# How a Nanobody Meets a UPF0033 Domain

What does it take to grip a surface that is greasy in most places and polar in a few? The target is a UPF0033 domain-containing protein from Pseudomonadota. At the site studied here, its Pro16, Leu19, Ile20, Ile43, Val46 and Phe51 offer nonpolar surface, while Ser23, Gln24, Asp50 and Asn55 bring polar or charged groups. A binder must cover the first kind without stranding the second.

Target sequence: MSDNEQDISVIGSSCPVPLIKLSQAVAEMAQGETLTITGDDPIFEVGVRDFCEANGHEILDVKVHAGGRIEIHIKV

The binder is a nanobody, which reaches its target through three loops, CDR1, CDR2 and CDR3. Residues are numbered sequentially along each chain.

Starting nanobody: QVQLVESGGGLVQPGGSLRLSCAASGSKSLFLDMGWYRQAPGEQRESVASMDFARRTNYADSVKGRFTISRDNAKNTVALQMNSLKPEDTAVYYCHAEVLERGELIDYWGQGTQVTVSS

Structure prediction before any mutation:
Amino acid sequence: MSDNEQDISVIGSSCPVPLIKLSQAVAEMAQGETLTITGDDPIFEVGVRDFCEANGHEILDVKVHAGGRIEIHIKV
Amino acid sequence: QVQLVESGGGLVQPGGSLRLSCAASGSKSLFLDMGWYRQAPGEQRESVASMDFARRTNYADSVKGRFTISRDNAKNTVALQMNSLKPEDTAVYYCHAEVLERGELIDYWGQGTQVTVSS
């Protein structure tokens, strides 16, 4: 698996799909690796924050874009 | 491991009310779906009510308007308010949760709590 920073888009997907995809990606990553996930579901940021809290991951940055898109940078 | 613990069952007269509660314990996990199933003797277990992470609800037709599910995501608890109870609601009620663990959806079940509606 390439282990430069991963970049995942879940734009157009709604709960629970963004969280399932995030969890699948994280399951293949080593501690300390990073990824970026972008989504536009109304509860996307809340869901990602809850996921990270439950699993002990760190949110490094959150960027808000047009059209309700939110980009979240995570360290596993 | 997640453990689900139900409470609030019992004996009640027709037309009465009960509130079931279920608490998840054991670990911090992301709960995608939580809800209630019931099983009467000789019958298959059936879905009663559920609520997903986005707070979308589903109810069995037989309980719509009488039962209300609520959920506290911070405490990982789910409750079922049961009003206007009928003898047909007599069953063992099971808490159910669908939990996202390491990229997989894992189902957990409580041990069940008896609800008996009888004059």
């Amino acid at each position: 698996m390439s282990d430069n920073e991963q970049d995942i888009s879940v734009i157009g997907s709604s709960c629970p799909v963004p969280l399932i995809k995030l969890s699948q990606a994280v399951a293949e990553m080593a501690q300390g690796e990073t990824l970026t996930i972008t989504g536009d579901d109304p509860i996307f940021e809340v869901g990602v924050r809850d996921f990270c809290e439950a699993n002990g991951h760190e949110i490094l940055d959150v960027k808000v874009h047009a059209g309700g898109r939110i980009e979240i940078h995570i360290k596993v | 491991q997640v453990q689900l613990v139900e409470s609030g069952g019992g004996l009640v007269q027709p037309g009465g009310s009960l509130r079931l509660s279920c608490a998840a314990s054991g670990s911090k996990s992301l709960f995608l779906d939580m809800g209630w199933y019931r099983q009467a003797p000789g019958e298959q277990r059936e879905s009663v009510a559920s609520m997903d992470f986005a707070r979308r609800t589903n109810y069995a037709d037989s309980v719509k308007g009488r039962f209300t599910i609520s959920r506290d995501n911070a405490k990982n608890t789910v409750a079922l308010q049961m009003n206007s109870l009928k003898p047909e609601d007599t069953a063992v009620y099971y808490c159910h949760a669908e939990v996202l663990e390491r990229g997989e959806l894992i189902d957990y079940w409580g041990q069940g709590t008896q609800v008996t509606v009888s004059s």

The structures and the outcomes are all computed, so each result is a predicted change in binding, not one observed in an experiment. Each round mutates the parent, the best design so far, and a mutation is carried forward only if the prediction improves.

## Leucines of CDR3 and CDR1

Leu100 of the binder, in CDR3, packs against target Leu19, Ile20 and Ser23. L100I keeps the side chain nonpolar but changes its branching. Is the L100I variant a stronger binder than the parent?

Result: No, it is predicted to be equivalent, and the parent stays. Ile100 still covers Leu19 and Ile20 but loses Ser23. The two side chains are alike in size and greasiness, which probably explains the small effect.

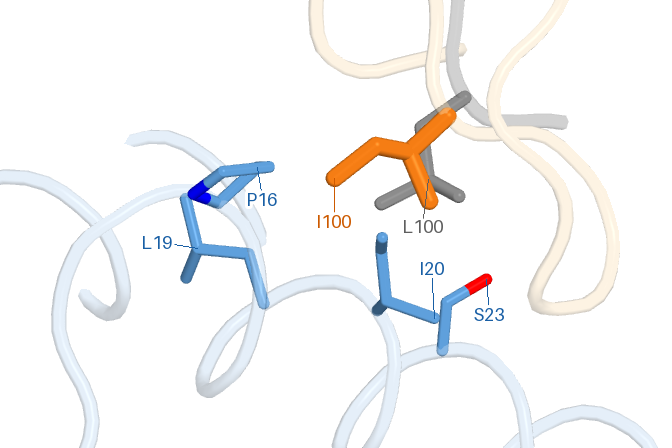
Close-up of L100I, with the old side chain gray, the new one orange and target residues Pro16, Leu19, Ile20 and Ser23 blue. Only one of the repeated predictions is pictured each time, with dashes for its possible hydrogen bonds; the text counts only contacts that most of the models share.

The next round combines L30F + L32P + A54L + L105T. In the parent, Leu30 packs on target Leu19, Asp50 and Phe51; Leu32 lightly touches Pro16, Leu19 and Ile20; the binder's Ala54 sits on Ile43; and Leu105 covers Ile20. Is this combination deleterious to binding of the target?

Result: Yes, strongly deleterious, by prediction, so the parent is kept. The model settles on no reliable placement for any of the four new side chains. Proline may strain CDR1, and threonine is more polar than leucine, but the round cannot divide the blame.

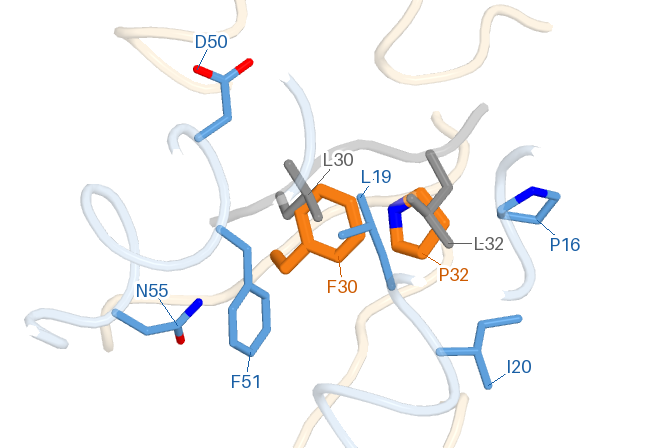
Close-up of L30F and L32P, with target residues Pro16, Leu19, Ile20, Asp50, Phe51 and Asn55.

Now Leu32 changes alone, to alanine. Its contacts with target Pro16, Leu19 and Ile20 are slight to begin with. Does L32A weaken or strengthen binding to the target?

Result: It is predicted to weaken it, and the parent stays. Ala32 has no dependable modelled position. The likely reason is size: alanine offers much less nonpolar surface than leucine.

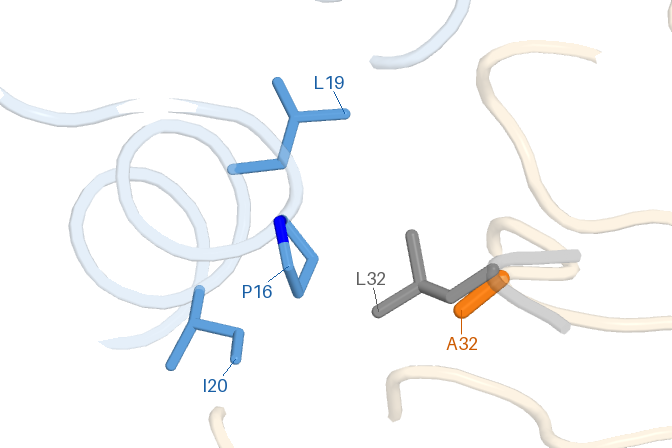
Close-up of L32A, with target residues Pro16, Leu19 and Ile20.

## The Ser23 corner and the Asp50 side

Gly103, in CDR3, has no side chain; its backbone hydrogen-bonds to target Ser23. G103Y puts a large aromatic ring there. Could you give me your best estimate of whether G103Y strengthens, weakens or preserves binding to the target?

Result: It weakens binding, by this computed estimate, and the parent stays. Tyr103 cannot be placed with confidence. The bulky ring probably crowds a spot where glycine had left room.

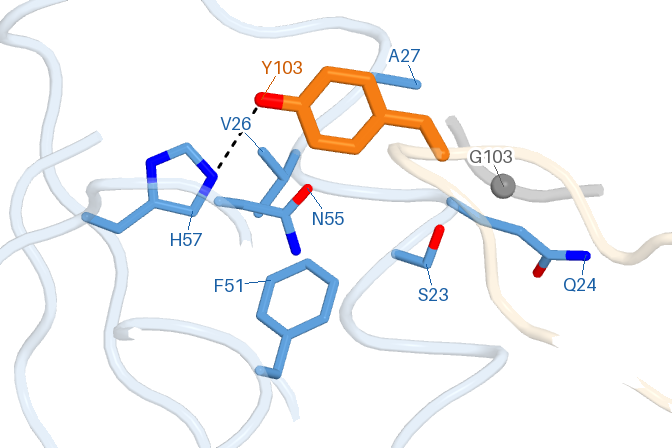
Close-up of G103Y, with target residues Ser23, Gln24, Val26, Ala27, Phe51, Asn55 and His57.

Back at Leu100, which packs on target Leu19, Ile20 and Ser23, L100A trims the side chain. Is the L100A variant a stronger binder?

Result: No, it is expected to bind about as well, so the parent stays. Ala100 only grazes Ser23, and the whole pose shifts. Lys28 and Ser29 gain backbone hydrogen bonds to target Asn55 and Leu30 reaches Ile20, while Gly103 loses its bond to Ser23. The new contacts may offset the lost ones.

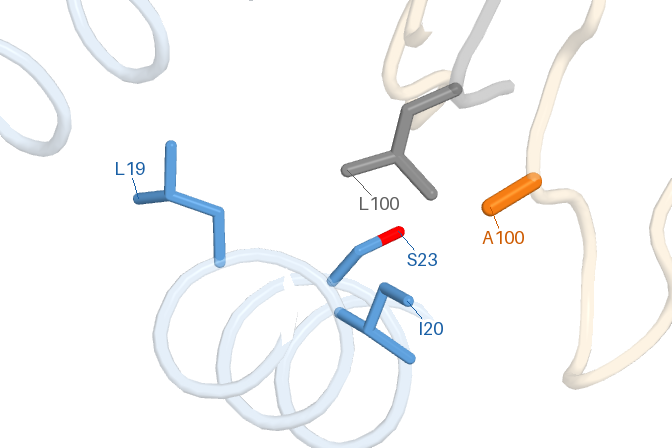
Close-up of L100A, with target residues Leu19, Ile20 and Ser23.

Leu30, in CDR1, packs on target Leu19, Asp50 and Phe51. L30W replaces it with a larger aromatic side chain that can also hydrogen-bond. Is the L30W variant a stronger binder than the parent?

Result: Yes, it is predicted to be stronger, and it becomes the new parent. Trp30 keeps all three contacts, adds target Ala54 and hydrogen-bonds to Asp50. Greater nonpolar coverage plus a partner for a charged group is the probable reason.

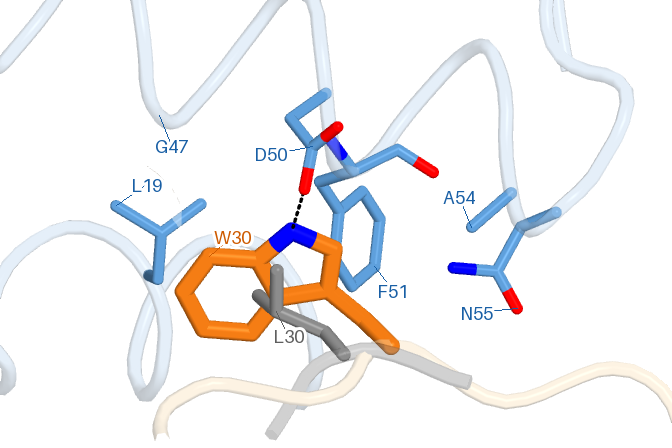
Close-up of L30W, with target residues Leu19, Gly47, Asp50, Phe51, Ala54 and Asn55.

Gly103 still holds Ser23 through its backbone. G103S adds only a small polar side chain. Is G103S deleterious to binding of the target?

Result: Yes, severely so in the prediction, and the parent stays. Ser103 finds no trustworthy position. Even a small side chain seems unwelcome here, though bulk alone cannot explain why serine fares worse than tyrosine did.

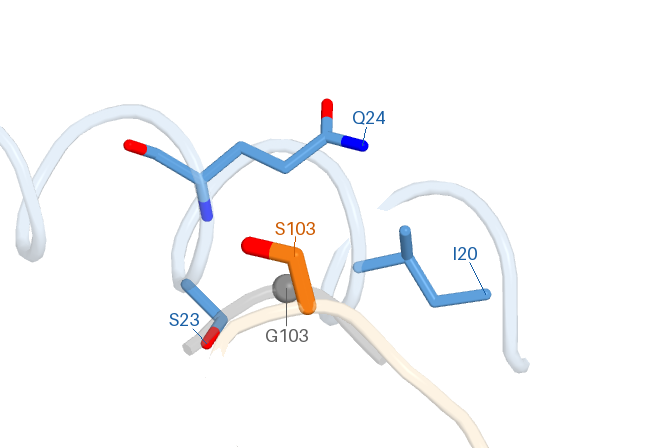
Close-up of G103S, with target residues Ile20, Ser23 and Gln24.

Lys28, in CDR1, packs on target Asn55. K28G removes its long, charged side chain. Does K28G weaken or strengthen binding to the target?

Result: It is predicted to strengthen it, and Gly28 joins Trp30 in the parent. Yet Gly28 merely brushes Asn55, and Trp30 loses its contact with Ala54. The contacts do not explain the gain.

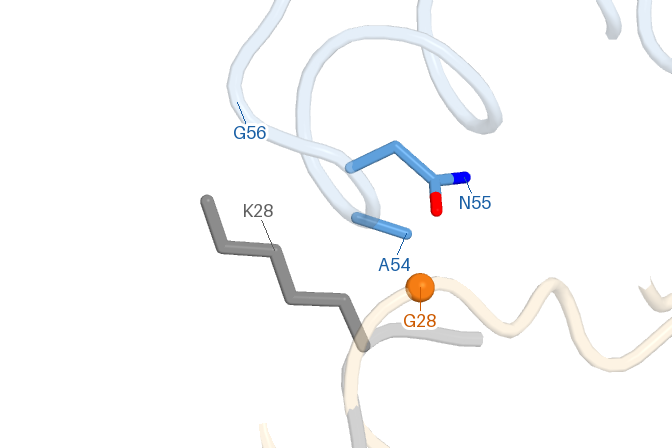
Close-up of K28G, with target residues Ala54, Asn55 and Gly56.

## The CDR2 pocket and the CDR3 loop

F53I + R102P + G103I + L105I spans two loops. Phe53, in CDR2, packs on target Cys15, Ile43, Val46 and Gly47; Arg102 lies on Ala27; Gly103 bonds to Ser23 through its backbone; Leu105 covers Pro16 and Ile20. Could you give me your best estimate of whether this set strengthens, weakens or preserves binding to the target?

Result: It weakens binding greatly, by this computed estimate, and the parent stays. None of the four replacements has a convincing pose. Losing an aromatic ring and filling the glycine position may both hurt, but their shares cannot be separated.

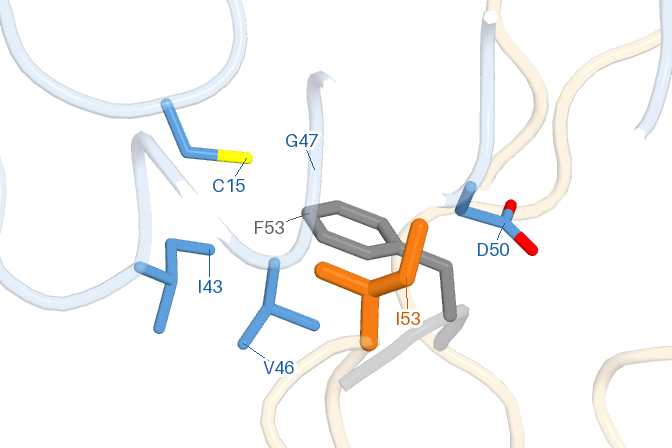
Close-up of F53I, with target residues Cys15, Ile43, Val46, Gly47 and Asp50.

Leu100 now touches target Phe51 as well as Leu19, Ile20 and Ser23. L100P brings in a rigid residue. Is the L100P variant a stronger binder?

Result: No, it is predicted to be a far weaker binder, and the parent stays. Pro100 keeps Leu19 and Ile20 but loses Ser23 and Phe51, while Trp30 regains Ala54. Since alanine was tolerated here, proline's stiffness is a likelier culprit than lost contact.

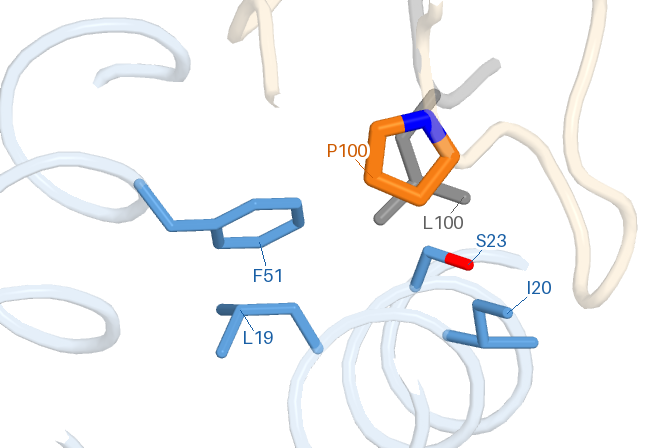
Close-up of L100P, with target residues Leu19, Ile20, Ser23 and Phe51.

The next set is W30Y + L32F + D33V + L100I. Trp30 packs on target Leu19, Asp50 and Phe51 and hydrogen-bonds to Asp50; Leu32 packs on Pro16; Asp33 has no steady contact; Leu100 covers Leu19, Ile20, Ser23 and Phe51. Is this variant a stronger binder than the parent?

Result: No, the two are predicted to be equivalent, and the parent stays. Tyr30 keeps the bond to Asp50 and adds Ala54, and Phe32 spreads over Cys15, Pro16 and Leu19. Ile100 keeps only Leu19 and Ile20, and Leu105 loses both its contacts. Gains and losses may cancel.

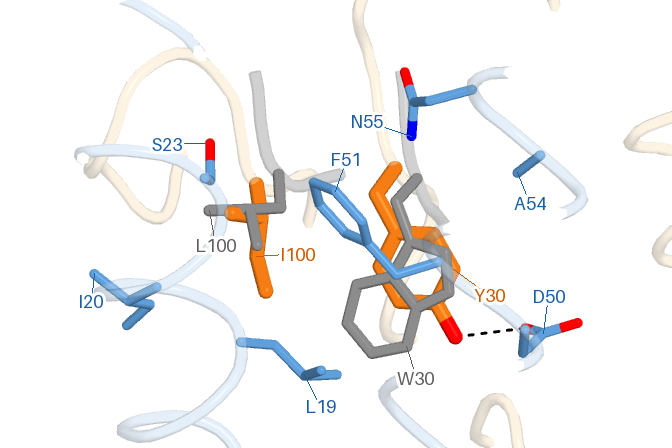
Close-up of W30Y and L100I, with target residues Leu19, Ile20, Ser23, Asp50, Phe51, Ala54 and Asn55.

Phe53 alone is next, packed on target Cys15, Ile43, Val46 and Gly47. F53Y keeps the ring and adds a hydroxyl. Is F53Y deleterious to binding of the target?

Result: Yes, markedly deleterious, by prediction, so the parent is retained. Tyr53 keeps every contact except Val46. The added polar group probably fits poorly in such nonpolar surroundings.

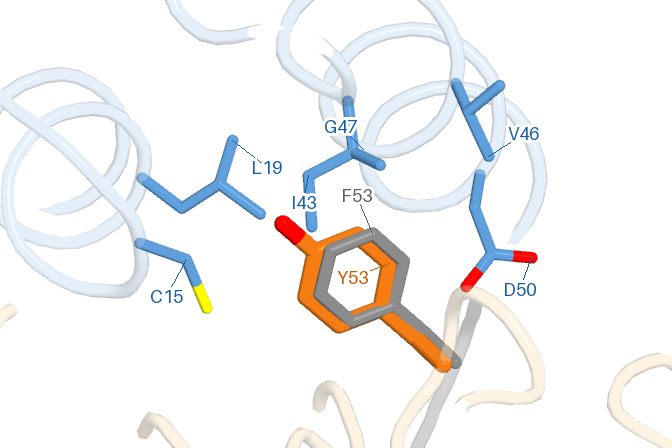
Close-up of F53Y, with target residues Cys15, Leu19, Ile43, Val46, Gly47 and Asp50.

## CDR1 and its neighbors

G28V + S29V + A54I + G103R adds bulk at four places. Gly28 brushes target Asn55, Ser29 bonds to Asn55 through its backbone, the binder's Ala54 packs on Ile43, and Gly103 bonds to Ser23 through its backbone. Does the set weaken or strengthen binding to the target?

Result: It is predicted to weaken it heavily, and the parent stays. No new side chain is placed reliably. Crowding is a plausible cause, but no single mutation can be blamed.

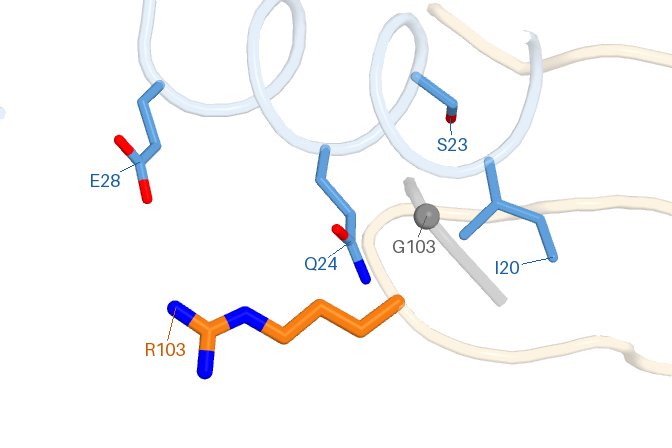
Close-up of G103R, with target residues Ile20, Ser23, Gln24 and Glu28.

S29A + L32F + D33T + E101I follows. Ser29 bonds to target Asn55 through its backbone, Leu32 packs on Pro16, Asp33 has no steady contact, and Glu101 barely meets Ser23. Could you give me your best estimate of whether the set strengthens, weakens or preserves binding to the target?

Result: It strengthens binding, by this computed estimate, and all four mutations enter the parent. Ala29 now skims Ala54 and Asn55, Phe32 still packs on Pro16, Thr33 makes no steady contact, and Ile101 stays at the edge of Ser23. Gly103 gains a backbone hydrogen bond to Gln24. That bond may help, but the credit belongs to the set.

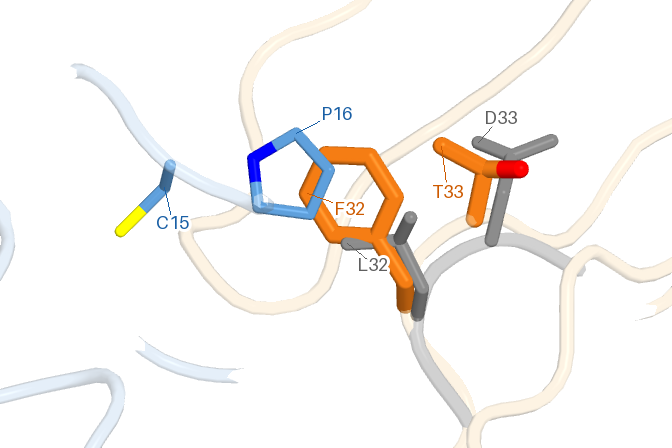
Close-up of L32F and D33T, with target residues Cys15 and Pro16.

Phe53 still packs on target Cys15, Ile43, Val46 and Gly47. F53H offers a smaller, more polar ring. Is the F53H variant a stronger binder?

Result: No, it is predicted to be a weaker binder, and the parent stays. His53 gives up all four contacts for a hydrogen bond to Asp50. Trp30 shifts its own bond from Asp50 to the backbone of Gly47, and Gly103 loses Gln24. A polar ring seems a poor substitute for phenylalanine's nonpolar coverage.

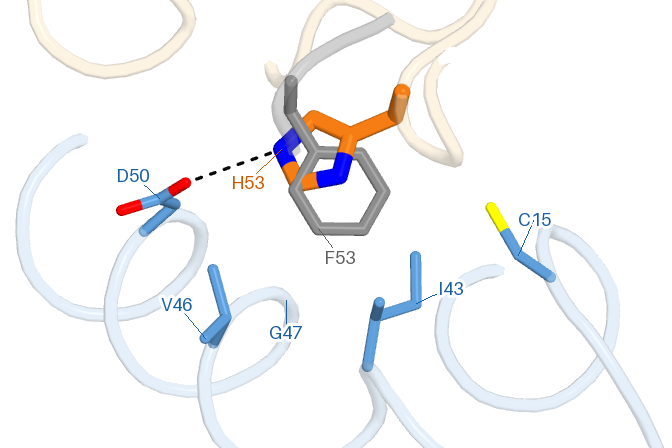
Close-up of F53H, with target residues Cys15, Ile43, Val46, Gly47 and Asp50.

Trp30 packs on target Leu19, Asp50 and Phe51 and hydrogen-bonds to Asp50. W30L restores the original leucine amid the newer mutations. Is the W30L variant a stronger binder than the parent?

Result: No, it is predicted to be much weaker, and the parent stands. Leu30 keeps Asp50 and Phe51 but loses Leu19 and the hydrogen bond, which leucine's side chain cannot make. Phe53 also loses Val46, and Gly103 loses Gln24.

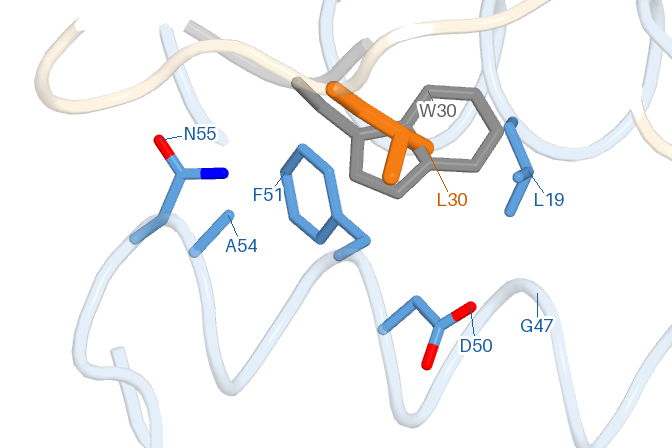
Close-up of W30L, with target residues Leu19, Gly47, Asp50, Phe51, Ala54 and Asn55.

The overall best is therefore the parent carrying L30W + K28G + S29A + L32F + D33T + E101I. It is predicted to bind far better than the starting nanobody, though confidence in its modelled interface is only moderate.

Final nanobody: QVQLVESGGGLVQPGGSLRLSCAASGSGAWFFTMGWYRQAPGEQRESVASMDFARRTNYADSVKGRFTISRDNAKNTVALQMNSLKPEDTAVYYCHAEVLIRGELIDYWGQGTQVTVSS

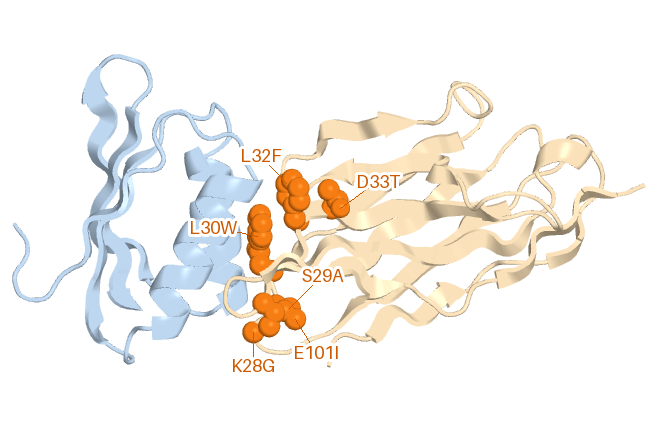
The whole final complex, with the target pale blue, the binder pale orange and the side chains that differ from the start shown as orange spheres.

## What this target wants from a binder

The predictions favor a large aromatic at position 30, able to cover Leu19 and Phe51 while hydrogen-bonding to Asp50. Tryptophan beats leucine in both directions, and tyrosine held level within a set. At 53 they favor phenylalanine over the nonpolar patch of Cys15, Ile43, Val46 and Gly47; tyrosine and histidine both lose ground.

Position 103 is best left as glycine, its backbone facing Ser23 and Gln24: tyrosine and serine each fail alone, and isoleucine and arginine fail within sets. Position 100 tolerates leucine, isoleucine or alanine, but not proline. Position 32 needs more than alanine; phenylalanine appears in the best design, though its own share is unproven. Glycine is favored over lysine at 28, for reasons the contacts leave open.

What to avoid, then, is polarity at 53, any side chain at 103 and proline at 100.